# Fitting a nanobody to a lysine-rich edge of ribulose-phosphate 3-epimerase

This site on bacterial ribulose-phosphate 3-epimerase poses a mixed chemical problem. Leucines at the end of a helix sit among flexible lysines, beside loops that carry aspartates and backbone polar groups. A binder has to cover the greasy part while compensating for any water it strips from the polar parts. All structures and binding effects here are calculated, and only experiments could confirm them.

Target: MIKIAPSLLACDFSRLEEEIRDVEKGGADLLHLDVMDGHYVPNITFGPVIVRAIRKLTKLPLDVHLMITDPEKYTPQFIESGADKITFHIEVKKNPIPLIKKIKLLGSKAGLSLNPETPIESLDGFLNLVDSILVMSVNPGFGGQHFIETSCEKIKHYKEMKEEKSLNFDIEVDGGVTLENAQKLIQSGVNTLIAGTTIFHTKDRKKTIQLLKGTY

Starting nanobody: QVQLVESGGGLAQAGGSLRLSCAASGRTLSNDAMAWFRQPPGKEREFVAAGSGNLEYTYYADSVKGRFTISRDNAKNTVYLQMNSLKPEDTAVYYCAAEGPPDSIGGRYYHYWGQGTQVTVSS

Folding the sequences together gives this model.
């Protein structure tokens, strides 16, 4: 079953509650929350205070994507604020095992992500420890919207490893997801499509979510 | 089928001690992470302490670090929370929680929960 995770970064934050209600009624399965610190990526977004506000507005699972240089320091605050899953980047923690275990012990699901230039095999030793992996299909924090085709090969690799080893992690993709490429991504093995502007910059969010799932 | 039952709560004086127990049935939890959460009056439930199945990894909320200790007795399928140097702000209903299988419903790591035991700390 394919999940759709609208990225709230693309919503109109002056109308946050309405934006959340609209995608929730439209069939969103979870919300994706992009946290950026201006150091790991060249943008600053929001912190635990905003996650806490969002938690009060919805019961949807909150998938918090930490694009920050010190995810170990801030993970407890994000979980306390209502995160259901914490995803952090392998590039920041070469030995991610202690942080994966901390995230889970604090009561959250744990995910690992990798950037387009990071070798496929960088996650292979940790797939049995995580609840999800996130394949970035653009470089985070940069302008430009070019979907990077090698992302599909990463998705296929992780699908094959998941099946070969009988593992249960979700495969997610973020960056440049469009109505045009969604079915190719699904066929490559993705379980969750993360999309921002594709969903929020349309008039009919329900129709767009259904089209991304391939159910319209 | 899995049940977690907390016990050992009650009334304590500030500076005193209590030991909470969480007995599990319906499944052996020796390899599973176990945790304690609490809900103070009028507040949301908050994390207190957790440990991996072998206690190789433990984590404590800052508010209880150094005062509370999680332990377990796998022969009795039971996890404990030793609470020392109690403060009035430790007053809460304390819940035991256990790791479950992956569960897409709800999206949470701790699947099994007890009904809670009241701890009241008077000054």

Numbering is sequential along each chain, with no antibody scheme. Initially, the binder's framework Phe47 and CDR2 residues Ala50, Tyr57 and Tyr59 lie along the target helix, while Arg108 in CDR3 pairs with target Asp84. Every change is made in the binder and judged against the template, meaning the best design so far.

## CDR3 and the helix face

Round 1 is p.Pro102Leu, at a CDR3 proline that only grazes target Asn168. Predicted binding is weaker. Leucine makes the same marginal contact, although binder Tyr109 gains a backbone hydrogen bond to target Gly107. The proline may matter more for shaping the loop than for touching the target.

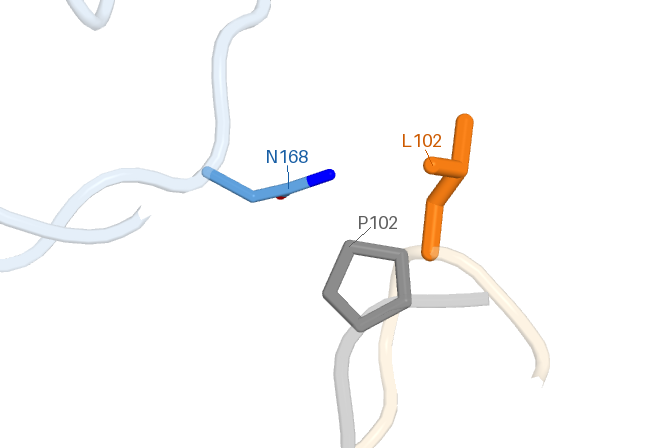
The p.Pro102Leu change is shown with target Asn168, with the old side chain gray, the new one orange and the target blue. These views use one predicted model apiece and draw its polar contacts as dashes; the description keeps to bonds found in a majority of the models.

Round 2 is p.Tyr59Phe/p.Ser104Arg. Tyr59 rests on target Lys102, and Ser104 in CDR3 brushes target Lys3 and Lys109. The pair is disfavored by the calculation. Phenylalanine keeps its lysine contact and adds target Leu105, while arginine lies against target Asn168 but close to target Lys162. Charge repulsion is a plausible cost, though it cannot be separated from the loss of the tyrosine hydroxyl.

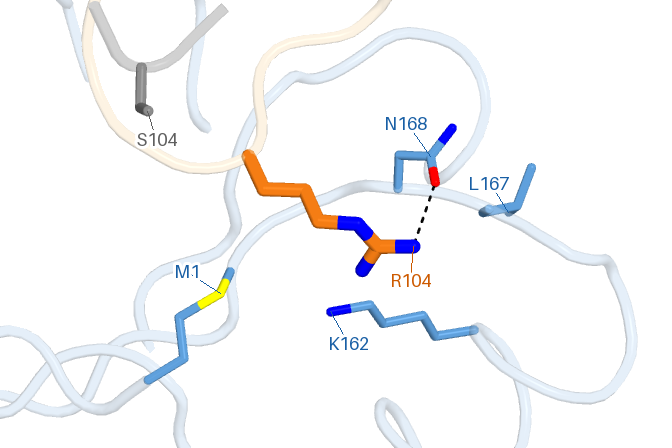
With the old binder laid onto the new pose, p.Ser104Arg is shown beside target Lys162, Leu167 and Asn168.

## The helix end and the adjoining loop

Round 3 tries p.Ala33Leu in CDR1, where alanine just reaches target Leu105. This is predicted to weaken binding greatly. The complex has no reliable modelled arrangement, so there are no contacts to explain why leucine fares badly in this template.

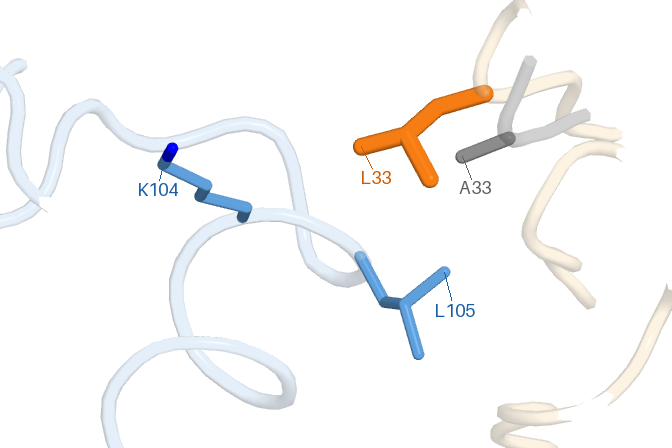
The p.Ala33Leu change appears with target Lys104 and Leu105.

Round 4 combines p.Gly51Glu/p.Tyr57Leu/p.Tyr109Met. In CDR2, Gly51 skims target Leu105 and Tyr57 lies on target Pro98 and Lys101. In CDR3, Tyr109 covers target Lys104, Gly107 and Ser108. The set is computed to be strongly unfavorable. Again the binder cannot be placed with confidence, and no single change can be blamed.

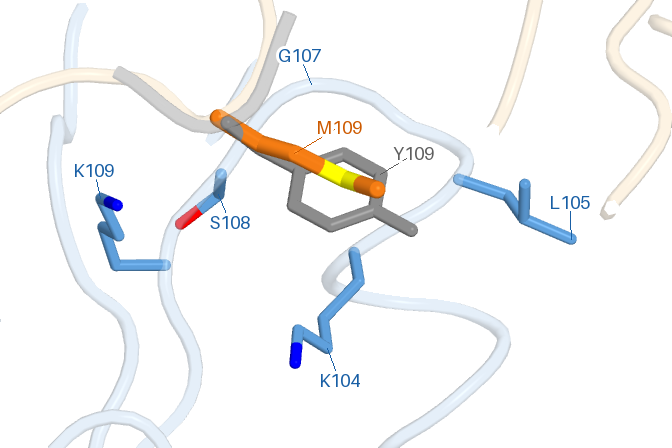
The p.Tyr109Met change is drawn with target Lys104, Gly107, Ser108 and Lys109.

Round 5, still on the starting sequence, is p.Ala33Leu/p.Tyr109Arg. It replaces the alanine bordering target Leu105 and the tyrosine over target Lys104, Gly107 and Ser108. The calculation favors the pair, which becomes the template.

Leu33 now nestles against target Lys104 and Leu105. Arg109 forms a salt bridge with target Asp131 and hydrogen bonds to the backbone of target Gly107 and Ser108, despite lying against the like-charged target Lys104. Because leucine alone is strongly disfavored, arginine makes the difference in this background, probably by anchoring the loop through its charged tip. Whether leucine also helps here is untested.

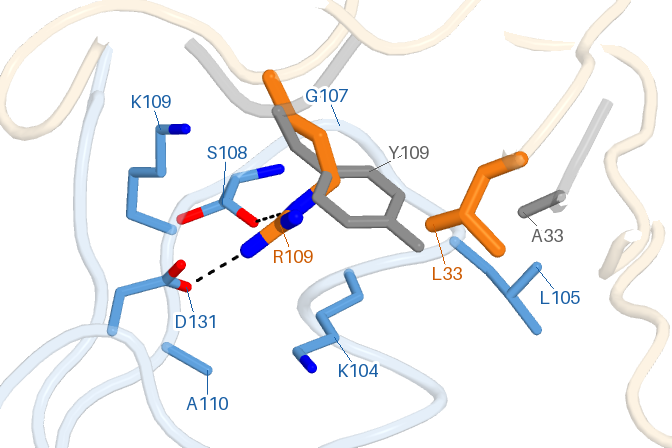
The p.Ala33Leu/p.Tyr109Arg changes are shown among target Lys104, Leu105, Gly107, Ser108 and Asp131.

## The CDR3 tip and the CDR2 flank

Round 6 is p.Gly106Pro, at a CDR3 glycine in light contact with target Pro61, Asp84 and Lys109. It is predicted to diminish binding. Proline retains only the faint contact with target Pro61. Glycine permits backbone angles that other residues resist, and this loop may need them.

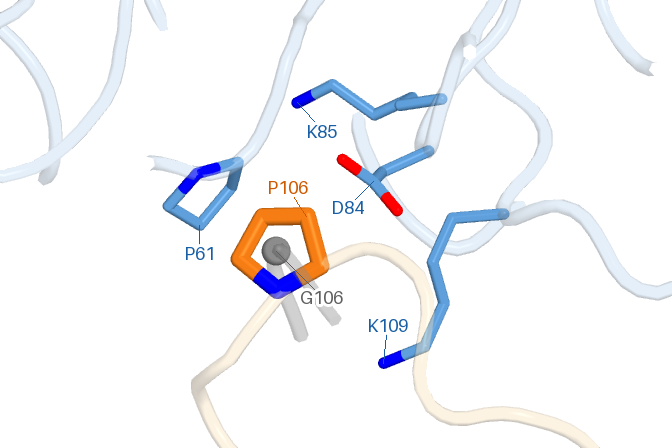
The p.Gly106Pro change appears with target Pro61, Asp84, Lys85 and Lys109.

Round 7 makes p.Ser52Asp in CDR2, where serine hardly meets target Leu105. Predicted binding is stronger, and Asp52 joins the template. Aspartate has the same slight contact, so direct interactions do not explain the gain. Longer-range attraction to the lysines of the target helix is one possibility.

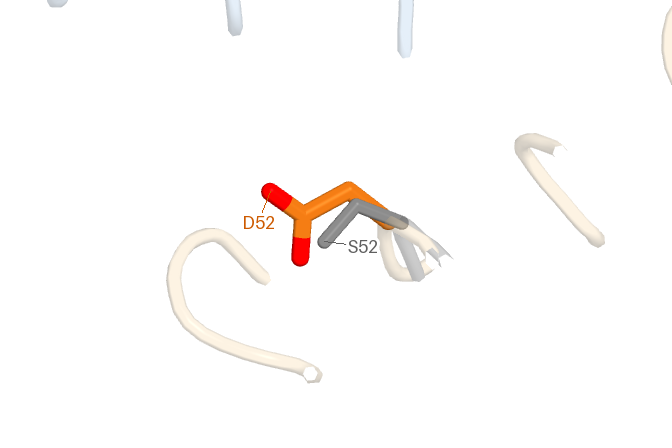
The p.Ser52Asp change is shown with no target residue near enough to draw.

Round 8 is p.Asp52Asn/p.Tyr59Leu/p.Tyr110Phe. Asp52 borders target Leu105, and Tyr59 now spans target Lys102, Leu105 and Leu106. Tyr110 in CDR3 rests on target Leu105 and Gly107 and hydrogen bonds to that leucine's backbone. Together the changes are predicted to weaken binding sharply, and no dependable pose emerges. A charge, an aromatic ring and a bonding hydroxyl disappear at once, and any of them could matter.

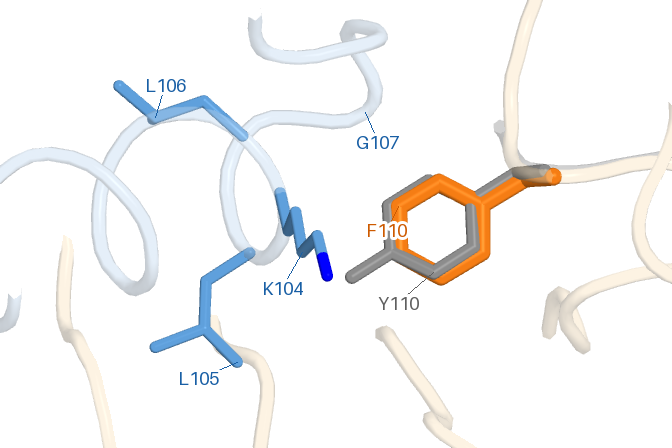
The p.Tyr110Phe change is drawn beside target Lys104, Leu105, Leu106 and Gly107.

Round 9 tries p.Ile105Trp, where the CDR3 isoleucine leans on target Lys3. Predicted binding is essentially unchanged, and the template keeps isoleucine. Tryptophan reaches target Pro61 as well as Lys3, which suggests that extra hydrophobic coverage is worth little at this edge.

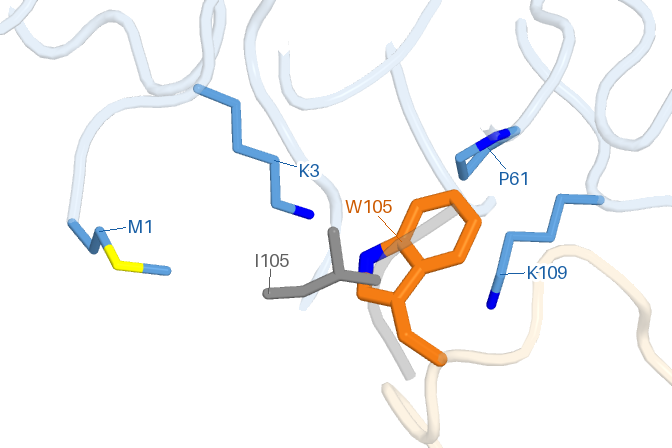
The p.Ile105Trp change appears with target Met1, Lys3, Pro61 and Lys109.

Round 10 is p.Tyr57Met, replacing the CDR2 ring that lies against target Lys101. The change is computed to be unfavorable. Methionine keeps that contact and even adds target Leu105. A flat, rigid ring may support the lysine's hydrocarbon stem better than a flexible chain does.

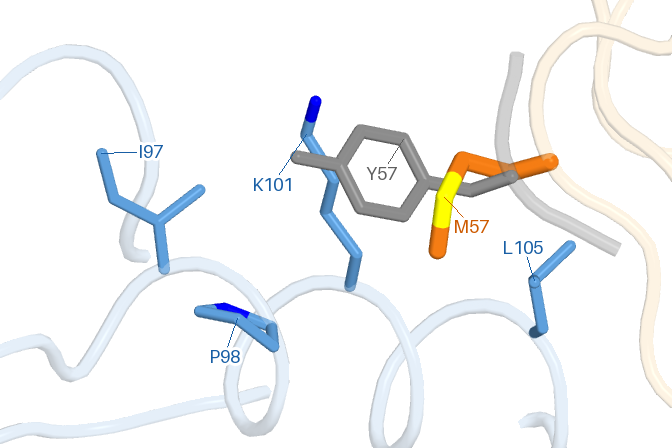
The p.Tyr57Met change is shown with target Ile97, Pro98, Lys101 and Leu105.

## Backbone and charged groups around the helix end

Round 11 pairs p.Asp103Val/p.Arg109Gly in CDR3. Asp103 has no consistent partner in this template, whereas Arg109 bridges to target Asp131 and bonds to the target's loop backbone. Predicted binding is much weaker. Valine finds no steady partner either, and Gly109 keeps only the main-chain hydrogen bond to target Gly107. Losing the arginine side chain is the likeliest cause, though valine may contribute.

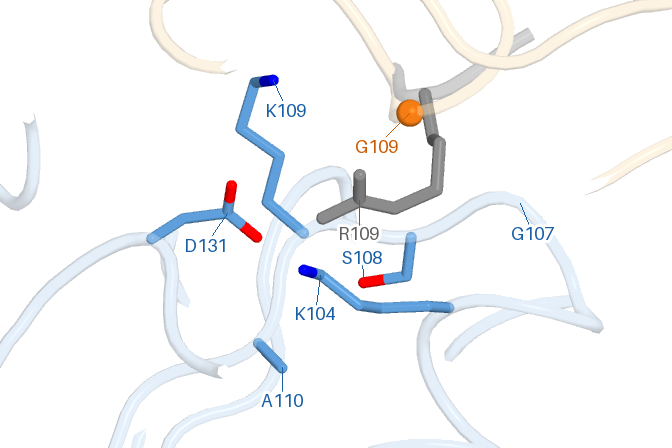
The p.Arg109Gly change is drawn with target Lys104, Gly107, Ser108 and Asp131.

Round 12 is p.Leu33Gln/p.Ile105Ser/p.His111Gln. Leu33 sits against target Lys104 and Leu105, Ile105 contacts target Lys3, and His111 in CDR3 has no lasting target contact. The combination is predicted to boost binding, and all three changes enter the template.

Gln33 preserves the packing and adds a hydrogen bond to the backbone of target Lys104. Ser105 only brushes target Pro61 and Lys109, and Gln111 remains unengaged. Nearby, the backbone of binder Gly107 now bonds to target Lys109, and binder Arg108 bonds to the backbone of target Ile79. Binder Arg109 trades its hydrogen bond to target Ser108 for packing. The amide may suit the helix end while the smaller serine lets CDR3 settle, but neither effect is isolated.

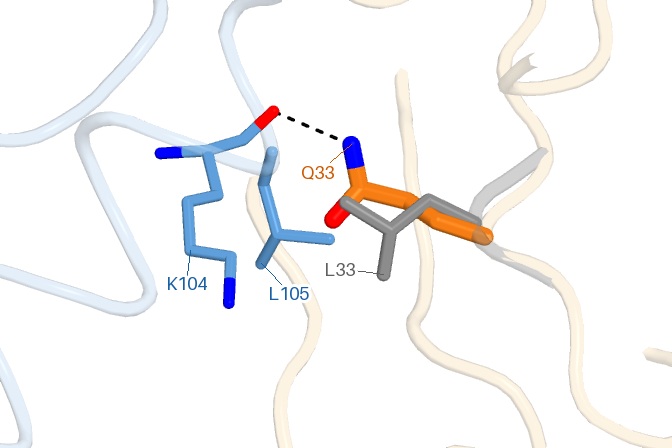
The p.Leu33Gln change appears beside target Lys104 and Leu105.

Round 13 makes p.Gln33Pro/p.Asp52Asn/p.Arg109Gly. Gln33 holds the backbone of target Lys104, Asp52 skims target Lys101 and Leu105, and Arg109 runs along the target loop to Asp131. The calculation strongly disfavors the set. The binder shifts, Pro33 keeps only its packing on target Leu105, Asn52 just reaches that leucine, and Gly109 loses steady contact. New hydrogen bonds from binder Ser105 to target Lys109, and from the backbone of binder Arg108 to target Asp131, apparently cannot replace the lost anchoring.

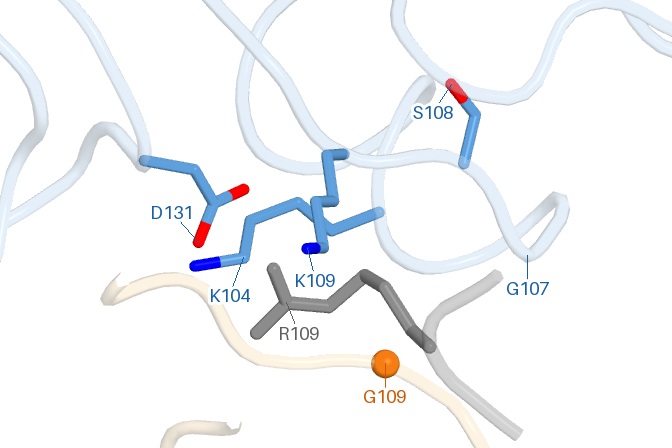
The p.Arg109Gly change is shown among target Lys104, Gly107, Ser108, Lys109 and Asp131.

## Around target Leu105

Round 14 is p.Gly106Leu/p.Tyr110Phe. Gly106 lightly meets target Pro61, Asp84 and Lys109, while Tyr110 covers target Leu105 and Gly107 and bonds to the leucine's backbone. The pair is predicted to diminish binding greatly. Binder Leu106 gains packing on target Lys3 and Pro61, and Phe110 keeps the ring contacts but loses the hydrogen bond. The missing hydroxyl, reduced loop freedom or both could be responsible.

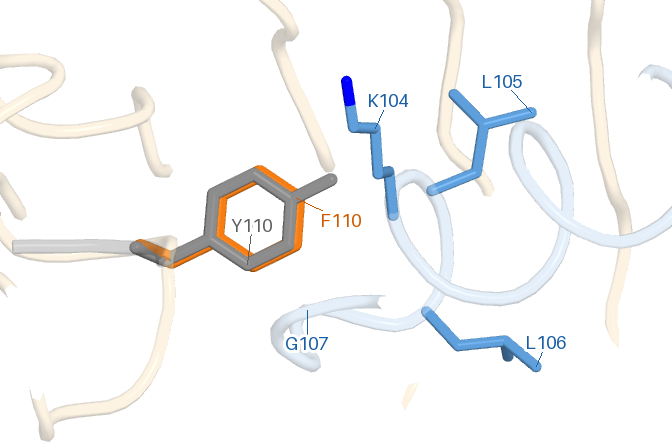
The p.Tyr110Phe change appears with target Lys104, Leu105, Leu106 and Gly107.

Round 15 tries p.Gly51Phe, at the CDR2 glycine on the fringe of target Leu105. It is computed to be unfavorable. The ring adds no real contact, and the backbone of binder Gly107 loses its hydrogen bond to target Lys109. The added bulk may disturb the neighboring loops indirectly.

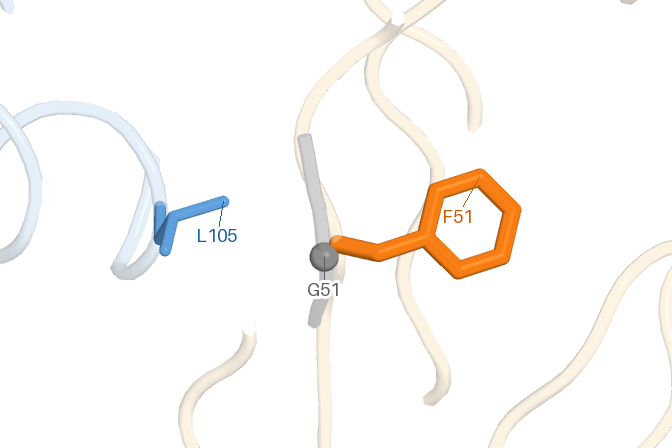
The p.Gly51Phe change is drawn with target Leu105.

## The whole interface

The best design is the template from round 12, carrying p.Ala33Gln/p.Ser52Asp/p.Ile105Ser/p.Tyr109Arg/p.His111Gln relative to the start. Its predicted binding is far stronger than the starting nanobody's, and its interface is modelled with confidence.

Final nanobody: QVQLVESGGGLAQAGGSLRLSCAASGRTLSNDQMAWFRQPPGKEREFVAAGDGNLEYTYYADSVKGRFTISRDNAKNTVYLQMNSLKPEDTAVYYCAAEGPPDSSGGRRYQYWGQGTQVTVSS

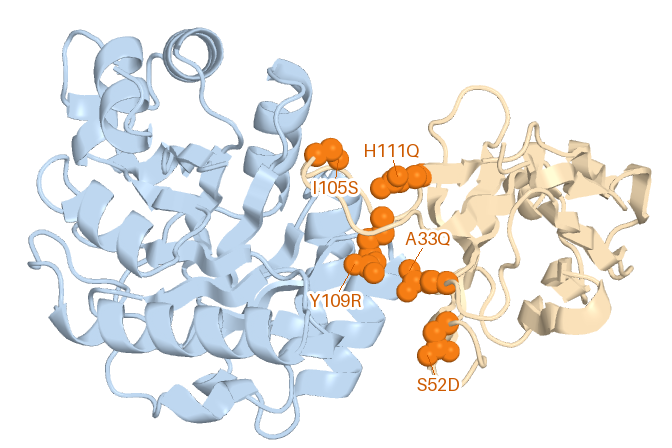
The final complex shows the target in pale blue and the binder in pale orange, with side chains that differ from the start as orange spheres.

The predictions favor aromatic cover over the target helix, with binder Phe47, Tyr57 and Tyr59, alongside the small Ala50, lying on its leucines and lysine stems. At the helix end they favor side chains that both pack and hydrogen bond to backbone, as binder Gln33 and Tyr110 do at target Lys104 and Leu105.

Across the target loops, the favored design matches charges. Binder Arg108 and Arg109 pair with target Asp84 and Asp131, and in the final model binder Asp103 pairs with target Lys109. Aspartate is also preferred to serine at binder position 52, despite little direct contact.

The calculations argue against replacing binder Gly51, Pro102 or Gly106, and against trading the Tyr57 ring for a flexible chain. Removing the Arg109 side chain or the Tyr110 hydroxyl, or placing arginine near target Lys162, also looks risky, although that evidence comes from combined changes. Extra hydrophobic bulk at binder position 105 brings no predicted gain.